Target, nitrogen regulatory protein P-II: MKKVEAIIHSYKIEEVKLALVNVGIIGMTISELKGFGSQKGVTTRYRGSEYKVEFLPKIKVEIVVDDEQADYIVQQISLAARTGEIGDGKIFVRPINNVIRIRTNEQGIAAM

Starting antibody Fv: VH: EVTLKESGPALVKPTQTLTLTCTFSGFSRSESPGVLGWIRQPPGKALEWLANIYLNDRKAYNPSLKNRLTISKDTSKNQVVLTMTNMDPVDTATYYCARLLLDSYEVWGQGTMVTVSS VL: DIQMTQSPSSLSASVGDRVTITCLASEDVRIFLAWYQQKPGKAPKLLIYAADNLESGVPSRFSGSGSGTDYTLTISSLQPEDFATYYCQQILLLTVTFGGGTKVEIK

The site is mostly helical, with Leu18, Ala19, Asn22 and Val23 on one side, Glu68 through Ala80 on the other, and a loop at Gly24 to Ile26. The VH loops cover Val23, Tyr72 and Leu79, while VL mainly meets Leu18 and Asn22.

Binder residues always carry VH or VL here, and the rest are the target's. Numbering runs sequentially along each chain. The template is the best design so far, from which each mutant is made. Both the structures and the binding outcomes are computed, and nothing has been measured.

### Mutant 1: VH L55D, VL R30A

The binder bearing VH L55D and VL R30A is predicted to stick far worse than the template. VH Leu55 in CDR-H2 sits among Val23, Ile25, Tyr72 and Ile73, and VL Arg30 in CDR-L1 touches Leu18. The mutant cannot be placed reliably. Burying a carboxylate in that hydrophobic patch is a likely problem, but the two substitutions are not separated.

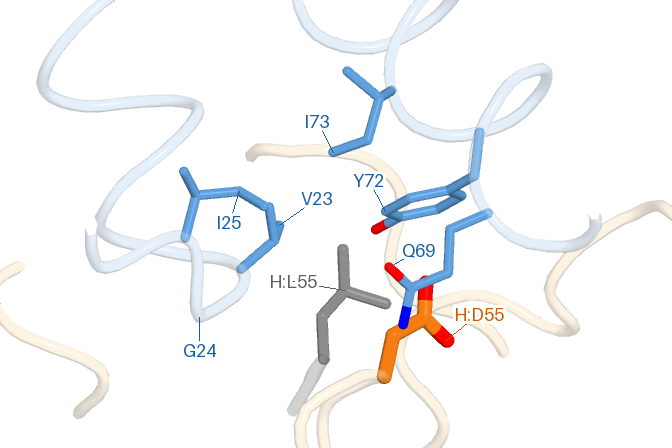
VH L55D overlaid on the template's pose near Val23, Ile25 and Tyr72, with the old side chain gray, the new one orange and target residues blue. Throughout, dashed lines are the polar contacts of just the one model drawn; a bond that most other predictions lack is treated as absent in the text.

### Mutant 2: VH Y54I, VH L102Q

With VH Y54I and VH L102Q, the Fv is expected to bind far less strongly. VH Tyr54 in CDR-H2 lies against Asn22 and Val23. VH Leu102 in CDR-H3 covers Leu79 and Ala80, and its backbone hydrogen-bonds to Gln76. No dependable complex emerges. A polar amide may suit that nonpolar surface poorly, though either substitution could be responsible.

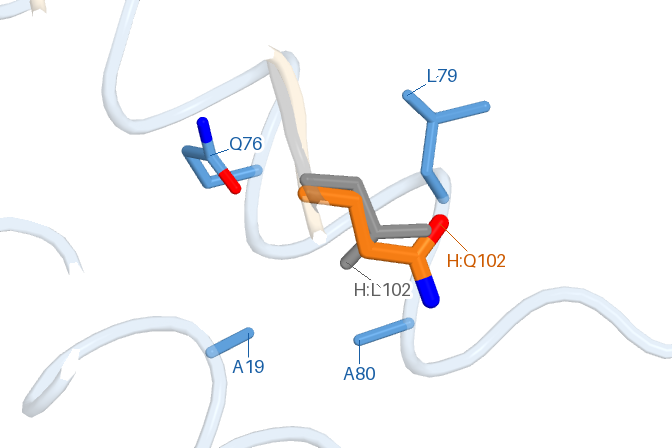
VH L102Q with Gln76, Leu79 and Ala80.

### Mutant 3: VH L101Y

With VH L101Y applied, predicted binding is greatly reduced. VH Leu101 in CDR-H3 fits against Tyr72, Gln75 and Leu79, along one helix face. Tyrosine may be too long and rigid for that space, although the mutant's pose is too uncertain to show it.

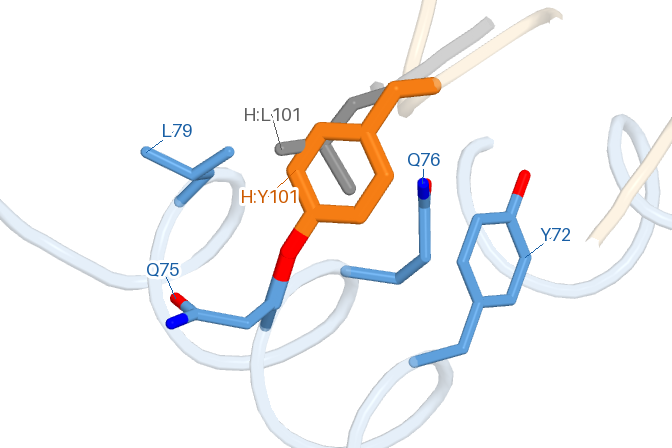
VH L101Y with Tyr72, Gln75 and Leu79.

### Mutant 4: VL L94Q

The Fv carrying VL L94Q is modelled as sticking far worse than the template. VL Leu94 in CDR-L3 rests on Asn22. Glutamine could in principle pair with that amide, but no trustworthy pose results. Perhaps a flexible polar chain cannot replace leucine's packing surface.

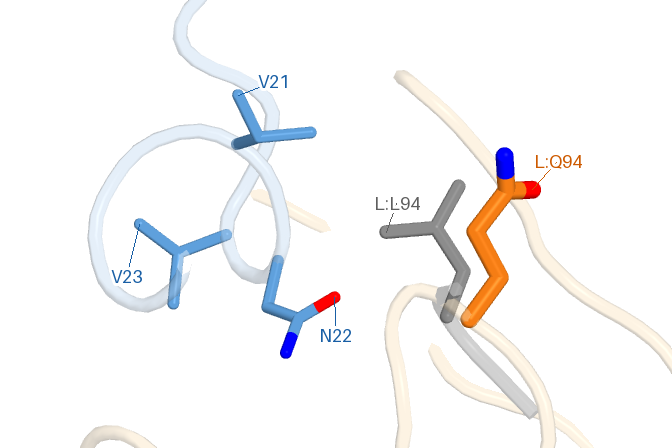
VL L94Q overlaid on the template's pose beside Val21, Asn22 and Val23.

### Mutant 5: VH Y54W

If the template takes VH Y54W, it is predicted to bind much less strongly. The larger indole may crowd Asn22 and Val23, where tyrosine fits. That is an inference from the old contacts, since the new ones cannot be assigned.

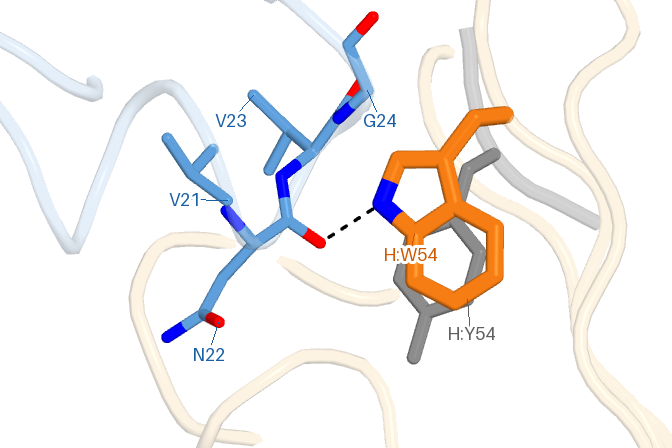
VH Y54W with Asn22, Val23 and Gly24.

### Mutant 6: VH S32N

With VH S32N in place, computed binding is roughly maintained. VH Ser32 in CDR-H1 touches Glu68 and shares a backbone hydrogen bond with it. Asparagine keeps the contact and drops the bond, apparently at little net cost. The substitution is not kept.

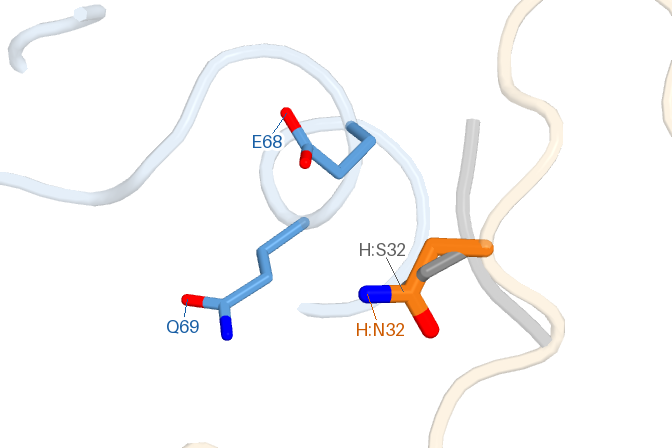
VH S32N with Glu68 and Gln69.

### Mutant 7: VH P33V

The binder bearing VH P33V is predicted to stick about as well as the template. Proline and valine alike only graze Tyr72 from CDR-H1. Nearby, VH Glu31 leaves the like-charged Asp71 and touches Glu68, while VH Ser32 loses its packing against Glu68 and VH Asn56 its hydrogen bond to Gly24. These shifts may cancel, and the template stays.

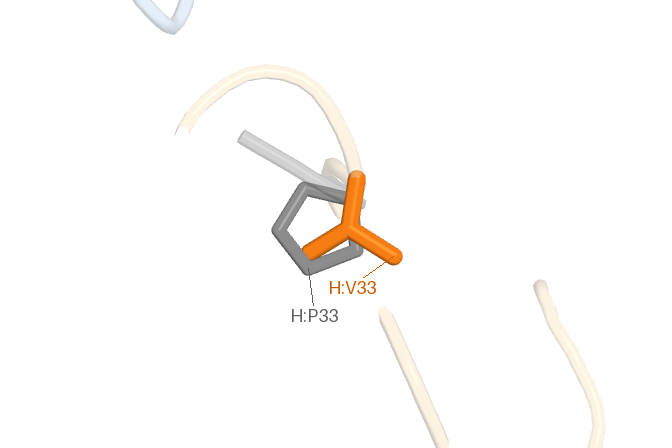
VH P33V, with no target residue near enough to draw.

### Mutant 8: VH Y54L, VH L102Q

Given VH Y54L and VH L102Q, the Fv is expected to bind far less strongly. Leucine replaces the ring over Asn22 and Val23, glutamine replaces the leucine over Leu79 and Ala80, and the pose becomes unreliable. Sharing VH L102Q with mutant 2 casts suspicion on the glutamine without isolating it.

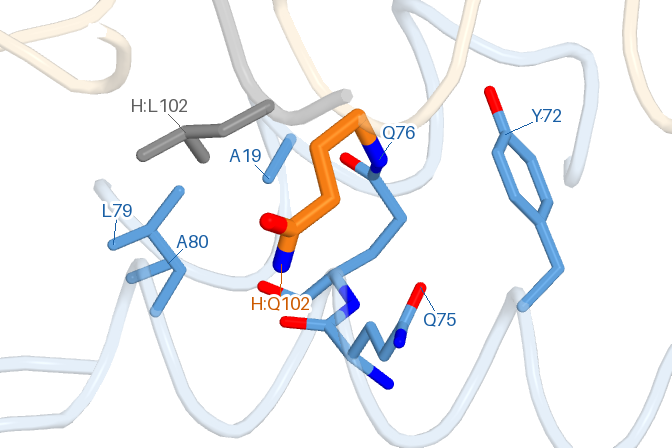
VH L102Q with Tyr72, Gln76, Leu79 and Ala80.

### Mutant 9: VH L102I, VL I31N

With VH L102I and VL I31N applied, modelled binding falls sharply. VL Ile31 in CDR-L1 only brushes Glu15, so the likelier cause is isoleucine's beta branch disturbing the fit at Leu79 and Ala80. Without a credible pose or single substitutions, that remains a guess.

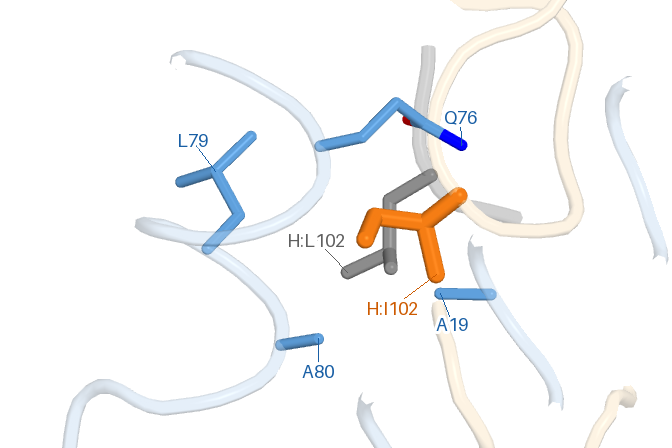
VH L102I with Ala19, Gln76, Leu79 and Ala80.

### Mutant 10: VH E31K, VH L55I

The binder bearing VH E31K and VH L55I is predicted to stick better, and it becomes the template. VH Glu31 puts a negative charge beside Asp71, whereas lysine lies against it and forms a salt bridge. VH Ile55 keeps the backbone hydrogen bond to Val23 and the contacts with Ile25, Tyr72 and Ile73, trading packing on Val23 for Gln69.

VH Ser32 also gains a hydrogen bond to Gln69, and VH Arg58 reaches Ile26. Turning repulsion into attraction is an appealing explanation, but the credit belongs to the pair.

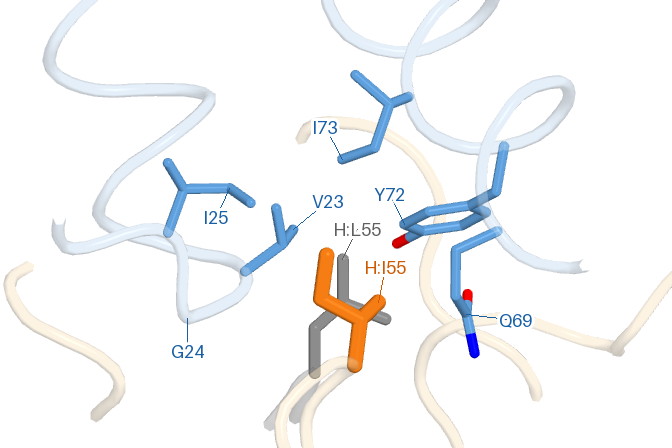
VH L55I with Val23, Ile25, Gln69, Tyr72 and Ile73.

### Mutant 11: VL L94Y

If this template takes VL L94Y, it is expected to bind more strongly. Tyrosine keeps leucine's contact with Asn22 and adds a hydrogen bond to the Val21 backbone, although VH Arg58 stops packing against Gly24 and Ile26. Unlike glutamine, tyrosine offers a broad packing surface along with its polar tip, which may be why it suits this spot. It is carried forward.

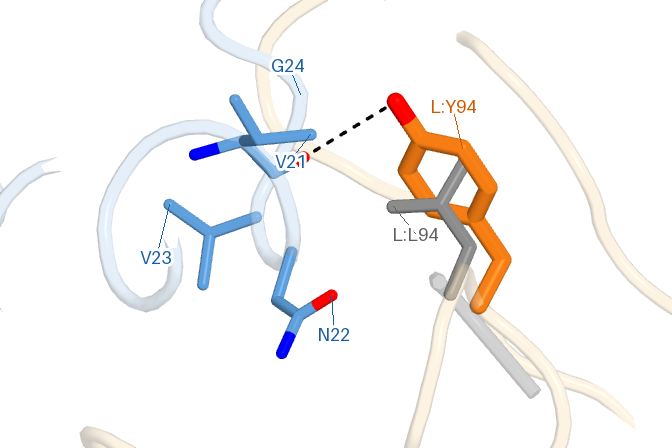
VL L94Y with Val21, Asn22 and Val23.

### Mutant 12: VH Y54L

With VH Y54L applied, predicted binding is enhanced, and the substitution joins the template. Leucine touches Val23 and Gly24 instead of Asn22 and Val23. VL Ile91 now reaches Asn22, and VH Arg58 returns to Gly24 and Ile26, while VH Asn56 loses Gly24 and VL Leu92 loses Leu18.

The smaller side chain seems to let its neighbours settle. This also points to VH L102Q as the trouble in mutant 8, though the template differs.

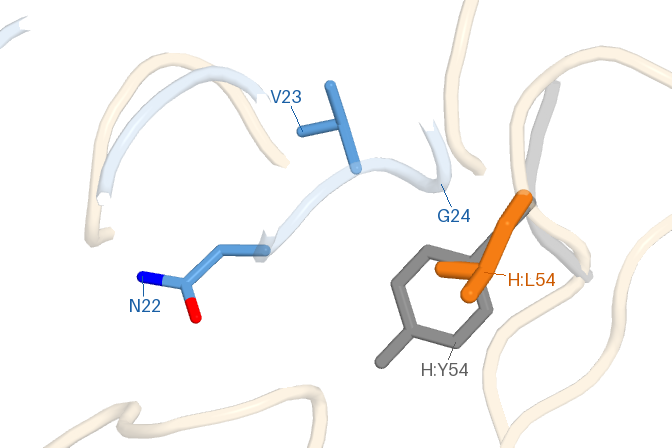
VH Y54L with Asn22, Val23 and Gly24.

### Mutant 13: VH L101Y

The current Fv carrying VH L101Y is computed to stick far worse than the template. Tyrosine still meets Tyr72 and Gln75 but loses Leu79. VH Arg99 also loses its Tyr72 contact and its hydrogen bond to Gln75, so the ring appears to disrupt a neighbour's fit as well as its own.

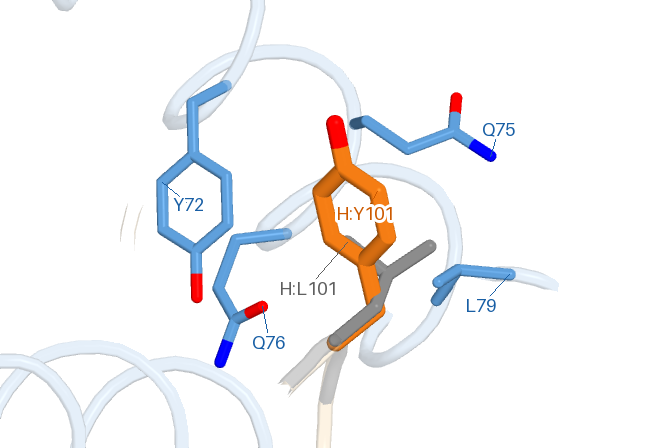
VH L101Y beside Tyr72, Gln75, Gln76 and Leu79.

### Mutant 14: VH L54F

If the template takes VH L54F, it is predicted to bind less strongly. Phenylalanine swaps Gly24 for Asn22, restoring tyrosine's contacts, and VL Ile91 loses Asn22. VL Tyr94 trades a backbone hydrogen bond to Asn22 for a bond to the Val21 backbone, and VL Leu92 regains Leu18. A ring here seems to compete with VL for Asn22, so leucine stays.

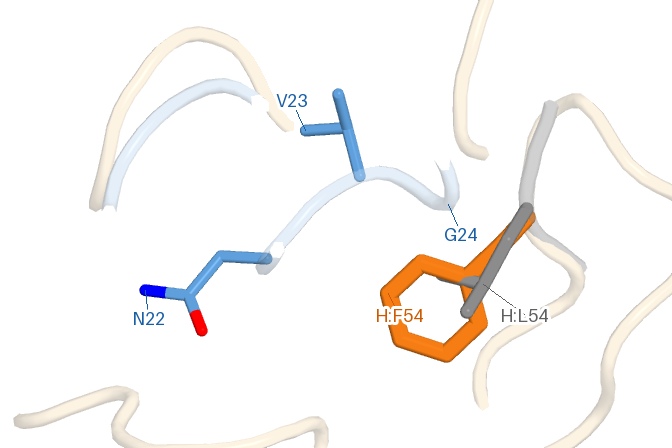
VH L54F with Asn22, Val23 and Gly24.

### Mutant 15: VH L101Y, VL L93M

With VH L101Y and VL L93M applied, expected binding is greatly reduced. VL Met93 in CDR-L3 keeps the backbone hydrogen bond to Asn22 and adds contact with Val21. However, VH Tyr101 again misses Leu79, and VH Arg99 loses its bond to Gln75. Given mutant 13, the tyrosine is probably enough to explain the drop.

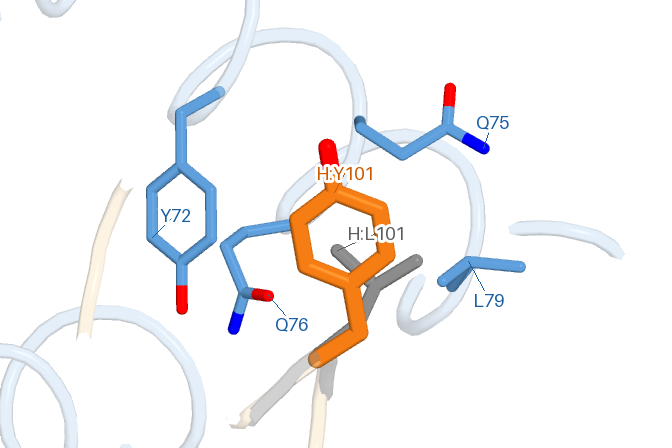
VH L101Y among Tyr72, Gln75, Gln76 and Leu79.

### What the predictions favor

The best design is mutant 12, which carries VH E31K, VH Y54L, VH L55I and VL L94Y. It has a confidently modelled interface and is predicted to bind far better than the starting Fv.

Final sequence: VH: EVTLKESGPALVKPTQTLTLTCTFSGFSRSKSPGVLGWIRQPPGKALEWLANILINDRKAYNPSLKNRLTISKDTSKNQVVLTMTNMDPVDTATYYCARLLLDSYEVWGQGTMVTVSS VL: DIQMTQSPSSLSASVGDRVTITCLASEDVRIFLAWYQQKPGKAPKLLIYAADNLESGVPSRFSGSGSGTDYTLTISSLQPEDFATYYCQQILLYTVTFGGGTKVEIK

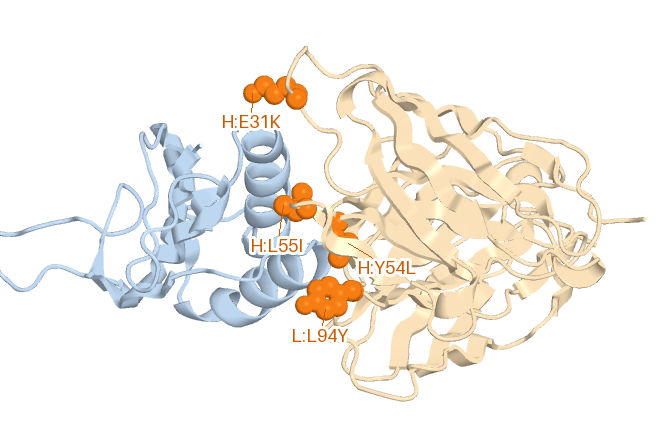
The final complex, with the target pale blue, the binder pale orange and the substituted side chains as orange spheres.

The predictions favor aliphatic side chains at the core: leucines at VH 101 and VH 102 against the helix bearing Tyr72 and Leu79, leucine at VH 54 over Val23 and Gly24, and isoleucine or leucine at VH 55 beside Ile25. Around that core, they favor VL Tyr94 on Val21 and Asn22, VH Arg99 bonded to Gln75, and probably a positive charge at VH 31 facing Asp71.

They argue against aromatic rings at VH 54, tyrosine at VH 101 and glutamine at VL 94. Aspartate at VH 55 and glutamine or isoleucine at VH 102 also look worth avoiding, though that evidence comes only from double mutants.